User: Which surface of the target does the binder cover? The target is a phage gp6-like head-tail connector protein from Gammaproteobacteria, possibly a single domain of it.

Target sequence: MMLVTLEEAKHQCYVDHDFDDELITLYIKTASAAVARYIKRDDLTSENAPIEAKYATLAYVGKMYKDRDNDENQDYTHGMLPNFVTAILYPLREPTVQ

Starting minibinder, 81 residues: SPNREALELLREMVDILVNYSDRKVKAADSDEARKKYRSVFLGSADLLNQIDAALAKPEVTQEEVKSFAKQRRALRRIARQ

Backbone model:
């Protein structure tokens, strides 16, 4: 799942080379899956994602890329999003009806 | 576990470096570049094997993750030169 394109993510990270293309692609997939899970959507694409979901994905990719050479303590477990990401996504989260 | 999930992501990052360096060895246009990328390939392939061995164990320690991450950073630095 990729909610943003490689070119959008490279623009976010200020990258003008190809060296990290596969690493950034891994970060897009990781961030997209976490965002989609948080808002409980499994049908998202780069074409239909709400703008807030795309912004959250880009912000998270930017964080992971900034930290790419300090990777021993990163916690990328499913469902654990940084606060700056969840602040963007909270209005999109559908309530669970009991 | 958080350590296991961190090591699984690190494994994917090391696998990227393995594949990248392998392609660069095959595409190298100088002996200097070929030697550099071959060194990165061999080091990163060995690191990947060590990570896979660690993932096969019941527990992954934070110390292991830090050690593997440091090795990846060193190999990535060489690849960027």
């Amino acid at each position: 799942m990729m909610l943003v394109t490689l070119e959008e993510a490279k623009h976010q990270c200020y990258v003008d080379h190809d060296f990290d293309d596969e690493l950034i692609t891994l970060y897009i997939k990781t961030a997209s899956a976490a965002v989609a899970r948080y808002i409980k959507r499994d049908d998202l694409t780069s074409e239909n994602a709400p703008i807030e979901a795309k912004y959250a994905t880009l912000a998270y990719v930017g964080k992971m890329y900034k930290d790419r050479d300090n990777d021993e303590n990163q916690d990328y477990t499913h469902g654990m999003l940084p606060n700056f990401v969840t602040a963007i996504l909270y209005p999109l989260r559908e309530p669970t009806v009991q | 576990s958080p350590n296991r999930e961190a090591l699984e992501l690190l494994r994917e990052m090391v696998d990227i470096l393995v594949n990248y360096s392998d392609r660069k060895v095959k595409a190298a246009d100088s002996d200097e570049a070929r030697k550099k990328y071959r060194s990165v390939f061999l080091g990163s392939a060995d690191l990947l094997n060590q990570i896979d061995a660690a993932l096969a164990k019941p527990e992954v320690t934070q110390e292991e993750v830090k050690s593997f991450a440091k090795q990846r950073r060193a190999l990535r630095r060489i690849a960027r030169q």

Expert: The binder's first and third helices cover a helical stretch of the target, from Glu22 to Thr30, and acidic loops around Phe19 and from Arg68 to His78. All structures and outcomes here are model predictions, so experiments might show something different.

User: Is I16N+F41Y bad news for predicted binding?

Expert: Yes, very bad news. Binder Ile16, in the first helix, rests against target Glu22 and Leu26, while binder Phe41, in the second, makes no lasting contact. The variant has no reliable placement on the target. Making a greasy contact polar is a plausible cause, but the two replacements cannot be separated. The starting design remains the incumbent.

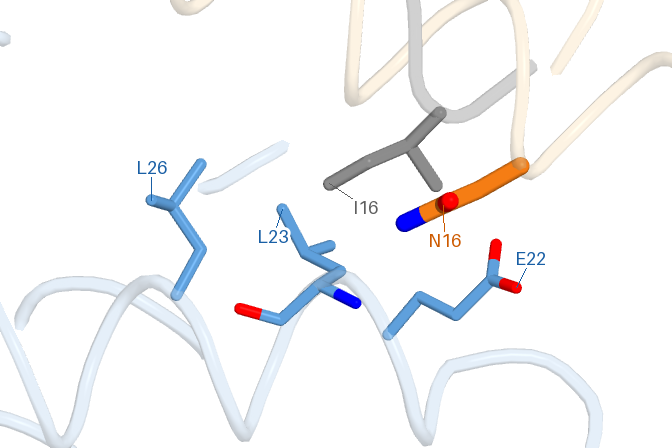
I16N near target Glu22, Leu23 and Leu26, with the old side chain gray, the new one orange and target residues blue. Here and below, any dashes link polar atoms that lie close in one sampled model; the text counts only contacts that most of the models share.

User: Would L9F disrupt binding in the model?

Expert: No, it greatly enhances predicted binding. Binder Leu9, in the first helix, touches only target Leu26. Phenylalanine keeps that contact and reaches target Tyr27, Thr30, Gln74 and Tyr76, so the ring seems to fill a partly aromatic hollow. This design becomes the incumbent.

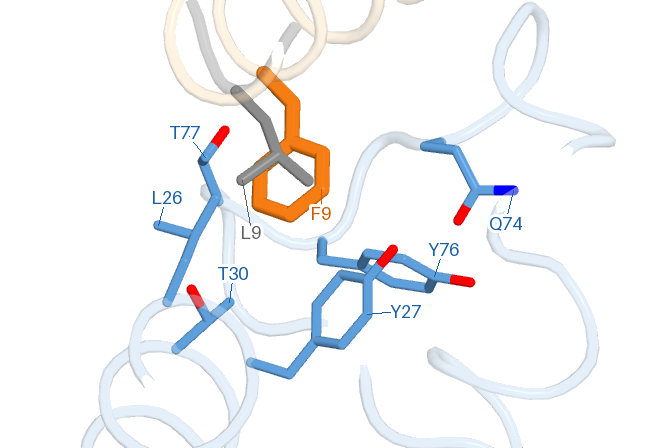
L9F among target Leu26, Tyr27, Thr30, Gln74, Tyr76 and Thr77.

User: Is predicted binding stronger or weaker with R23L+R76K?

Expert: Much weaker. Binder Arg23, in the first helix, forms a salt bridge with target Glu22. Binder Arg76, in the third, bridges target Asp20 and Asp69 and leans on Phe19. Leucine removes one charge, and lysine keeps the other but offers fewer hydrogen bonds. No dependable pose emerges, and either replacement could be responsible.

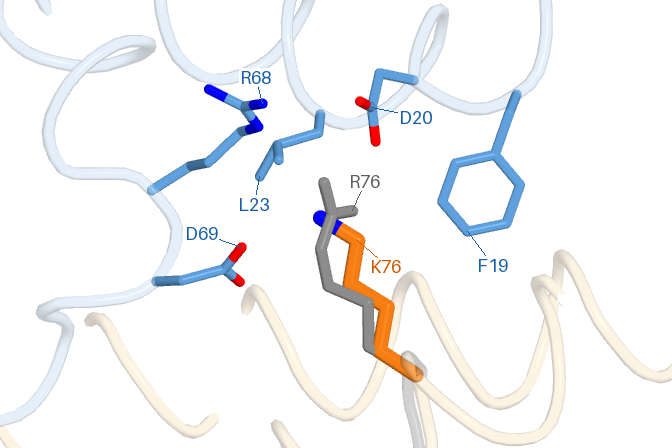
R76K overlaid on the incumbent's pose, near target Phe19, Asp20, Arg68 and Asp69.

User: Is the binder expected to become less sticky with R72F?

Expert: Yes, far less sticky. Binder Arg72, in the third helix, hydrogen-bonds to the backbone of target Arg68 and pairs with target Asp71. A phenyl ring can do neither, which may be why the model cannot place this variant with confidence.

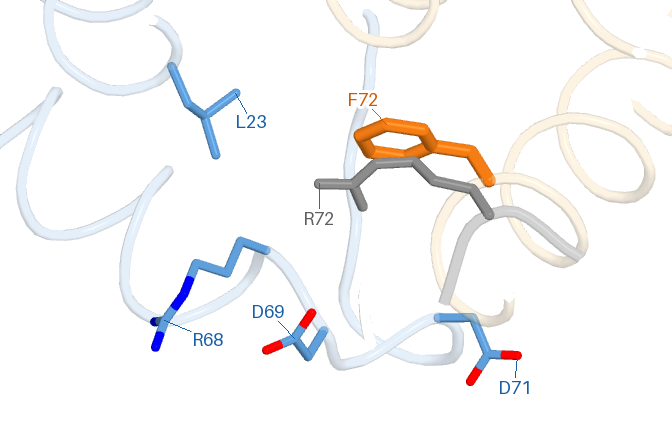
R72F beside target Leu23, Arg68, Asp69 and Asp71.

User: What's E5G likely to do to binding?

Expert: Likely enhance it. Binder Glu5, early in the first helix, touches target His78 but sits near the like charge of target Asp75. Glycine only grazes target Gln74, Asp75 and His78, while binder Met13 gains contact with target Asp71. Relief of repulsion probably explains the gain. The incumbent now carries E5G+L9F.

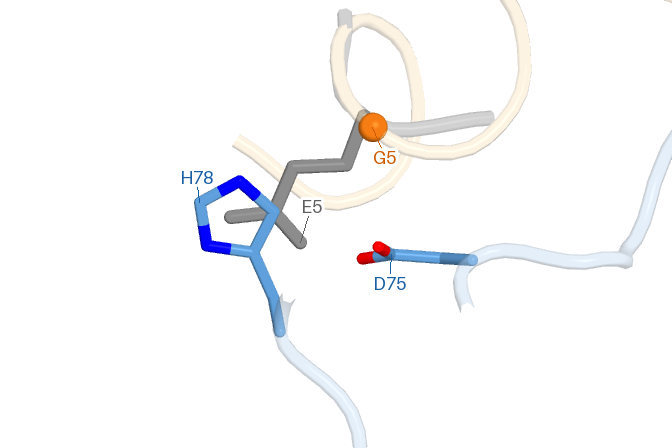
E5G next to target Asp75 and His78.

User: Is R72E bad news in the predictions?

Expert: Yes, very bad. Binder Arg72's links to target Asp71 and the Arg68 backbone give way to an uncertain pose. Glutamate would face a like charge, but neutral phenylalanine also fares badly, so losing arginine's bonds may be enough.

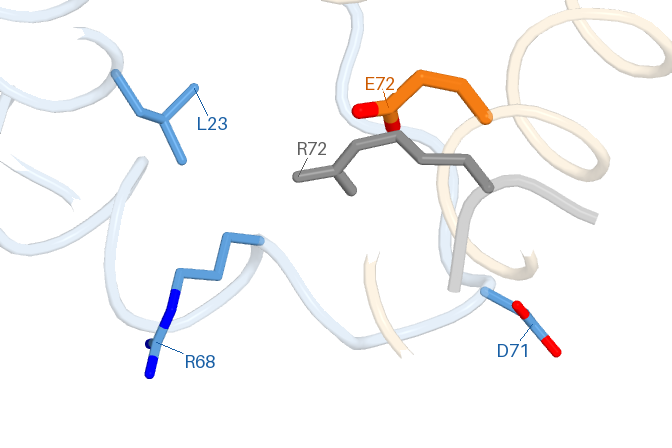
R72E beside target Leu23, Arg68 and Asp71.

User: Would I16F disrupt predicted binding?

Expert: Yes, severely. Binder Ile16 fits against target Glu22 and Leu26, whereas the phenylalanine variant finds no convincing pose. Both side chains are hydrophobic, so size or shape is the likely problem.

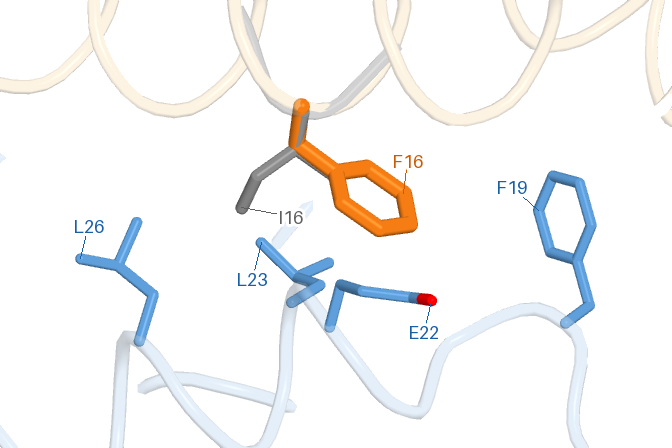
I16F overlaid on the incumbent's pose, near target Phe19, Glu22, Leu23 and Leu26.

User: Which word fits modelled binding with A6Q, stronger or weaker?

Expert: Neither; about equal. Binder Ala6, in the first helix, touches target Asp75. Glutamine keeps that contact, adds target Glu72 and hydrogen-bonds to its backbone. Binder Ile16 picks up target Leu23, while binder Arg73 stops packing against target Asp71. The extra bond brings no clear benefit, and Ala6 stays.

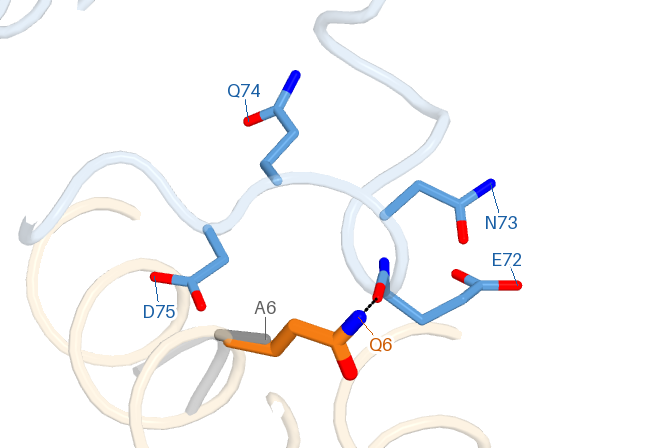
A6Q along target Glu72, Asn73, Gln74 and Asp75.

User: Does R76L make the binder less sticky in the model?

Expert: Yes, much less. Binder Arg76 pairs with target Asp20 and Asp69, despite the nearby positive Arg68, whereas leucine holds no lasting contact. Binder Arg72 also loses its backbone hydrogen bond, and binder Ala79 leaves target Phe19. The arginine appears to anchor this end of the helix.

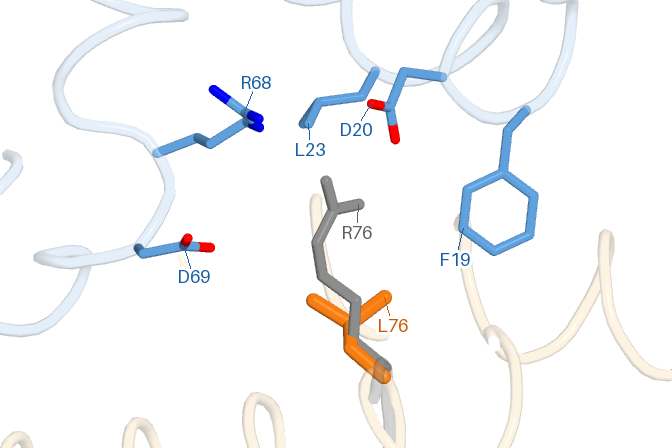
R76L near target Phe19, Asp20, Leu23, Arg68 and Asp69.

User: What's the likely effect of L10S on binding?

Expert: Likely a sharp drop. Binder Leu10, in the first helix, lies against target Asp71, and serine loses that contact. The pose shifts: binder Arg77 engages target Asp69 and Asp71, but binder Met13, Val65 and Ala69 lose contacts with that loop. Leucine's bulk may help seat the binder.

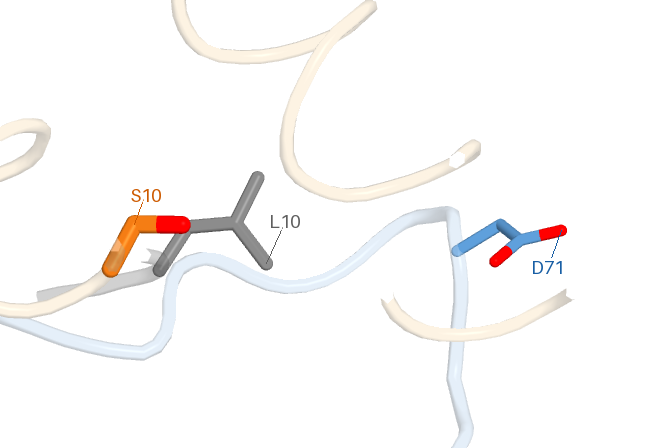
L10S beside target Asp71.

User: Is R76D bad news for computed binding?

Expert: Yes, very bad news. Binder Arg76's salt bridges to target Asp20 and Asp69 vanish, and the aspartate instead touches and hydrogen-bonds to target Tyr14 in a different pose. A negative charge presumably suits that acidic pair poorly.

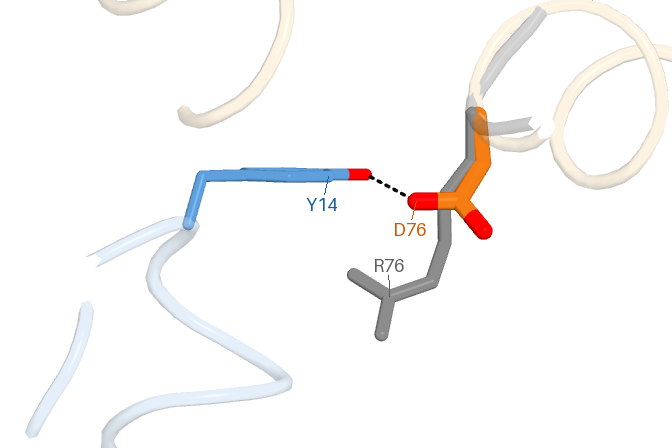
R76D with target Tyr14, the incumbent laid onto the variant's pose.

User: Would L10R disrupt binding, as modelled?

Expert: Yes, predicted binding is weaker. Arginine trades binder Leu10's packing on target Asp71 for a hydrogen bond to its backbone. Binder Arg72 and Arg73 gain bonds to target Asp69, but Arg73 loses its salt bridge to Asp71. Together with serine, this suggests that nonpolar bulk serves best here, even beside an acid.

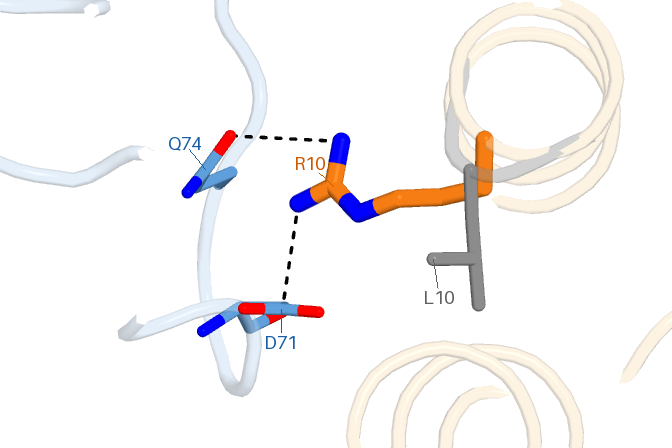
L10R near target Asp71 and Gln74.

User: Stronger or weaker predicted binding with I16Y?

Expert: Far weaker. Binder Ile16's fit against target Glu22 and Leu26 is lost, with no trustworthy pose in its place. As with phenylalanine, the ring is probably too bulky.

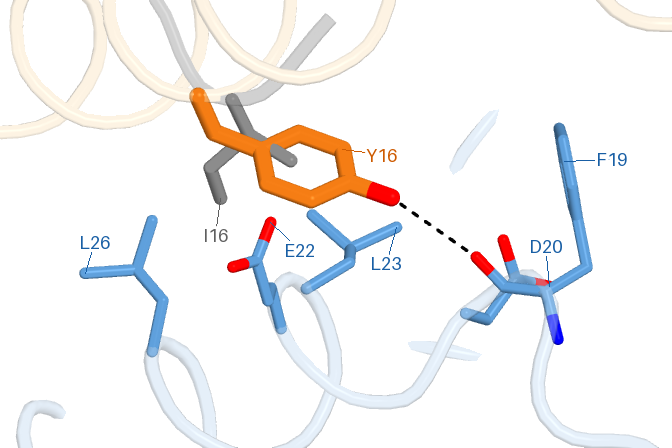
I16Y near target Phe19, Asp20, Glu22, Leu23 and Leu26.

User: Is the R76N variant predicted to be less sticky?

Expert: Yes, far less. Asparagine hydrogen-bonds to target Asp69 and the Arg68 backbone, but binder Arg76's salt bridges are gone, and binder Tyr20, Ala79 and Arg80 all leave target Phe19. A short, neutral side chain apparently cannot replace arginine's reach and charge.

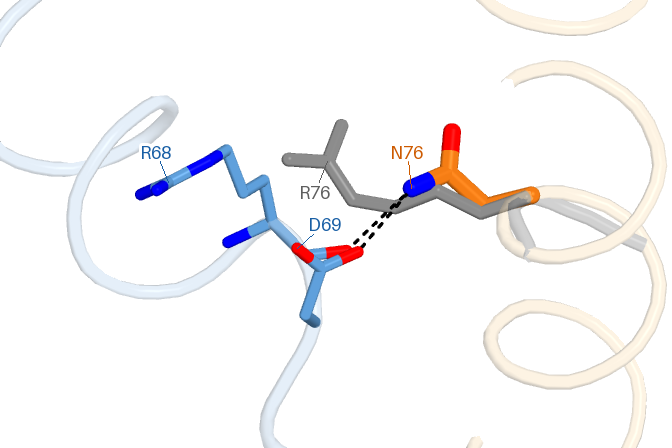
R76N with target Arg68 and Asp69, the incumbent laid onto the variant's pose.

User: What's A79I likely to do?

Expert: Likely diminish binding. Binder Ala79, late in the third helix, touches target Phe19, and so does isoleucine. Binder Arg72 and Arg80 gain salt bridges to target Asp69, and binder Met13 reaches target Tyr27, while binder Arg73 stops packing against target Asp71. These contacts do not explain the decline.

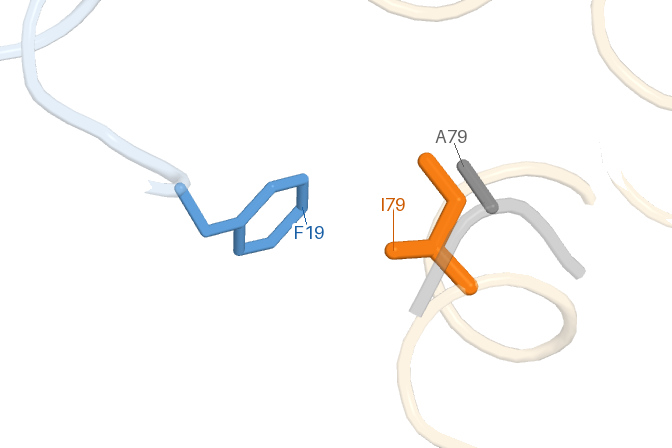
A79I beside target Phe19.

User: Is F9I bad news for predicted binding?

Expert: Yes, very bad. In the incumbent, binder Phe9 touches target Leu26, Tyr27, Thr30 and Tyr76, and isoleucine retains only Tyr76. Binder Leu10 also loses target Asp71, and binder Arg76 loses target Phe19. Like leucine, isoleucine seems too small for the hollow.

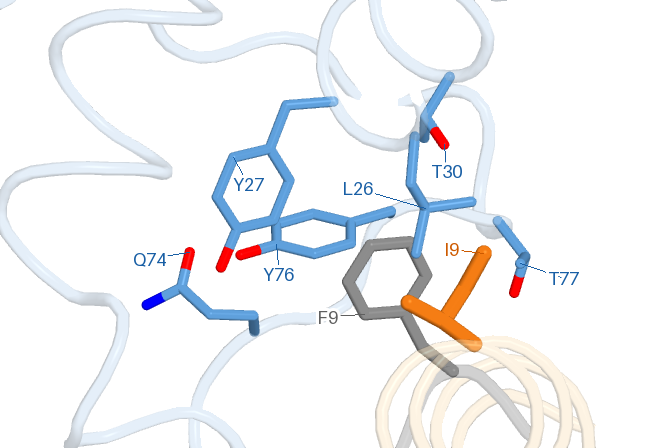
F9I among target Leu26, Tyr27, Thr30, Gln74, Tyr76 and Thr77.

User: Would Q62K+R73Y disrupt binding in the model?

Expert: No, it enhances predicted binding. Both positions lie in the binder's third helix. Binder Gln62 has no lasting contact, whereas lysine forms a salt bridge with target Glu72. Tyrosine gives up binder Arg73's bridges to target Asp71 and Glu72 but still rests on Asp69. Binder Met13 and Ile16 gain target Tyr27 and Leu23, while binder Leu10 and Met13 leave target Asp71. Neither replacement is tested alone, so the credit goes to the pair, and both join the incumbent.

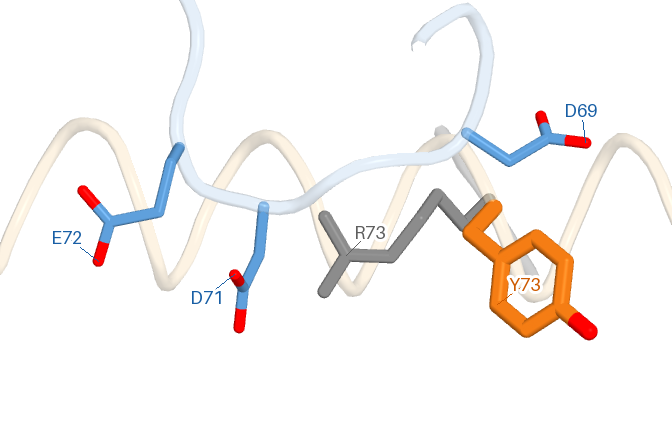
R73Y near target Asp69, Asp71 and Glu72.

User: Which design is best overall?

Expert: The one carrying E5G+L9F+Q62K+R73Y. It is predicted to bind far better than the starting design, with a confidently modelled interface.

Final sequence: SPNRGALEFLREMVDILVNYSDRKVKAADSDEARKKYRSVFLGSADLLNQIDAALAKPEVTKEEVKSFAKQRYALRRIARQ

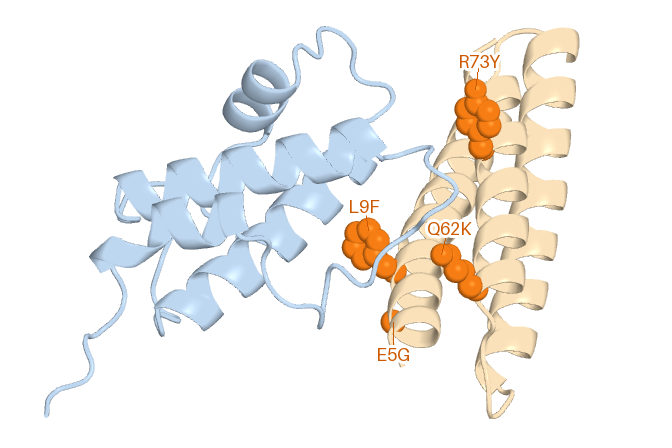
The final complex, target pale blue and binder pale orange, with side chains that differ from the start as orange spheres.

User: What does this target want from a binder?

Expert: The predictions favor hydrophobic packing on the target's helix and positive charge toward its acidic loops. On the binder's first helix, that means phenylalanine at 9, against target Leu26, Tyr27, Thr30 and Tyr76, and compact isoleucine at 16. Leucine is preferred at 10, although its direct contact is absent from the final pose, and glycine does better than glutamate at 5.

On the binder's third helix, they favor arginine at 72, for the target's Arg68 backbone and nearby aspartates, and at 76, for target Asp20 and Asp69. Alanine suits 79, beside target Phe19, and Lys62 with Tyr73 helps as a pair.

The binder changes to avoid are rings at 16, smaller aliphatic side chains at 9, serine or arginine at 10, isoleucine at 79, and neutral or acidic replacements at 72 and 76.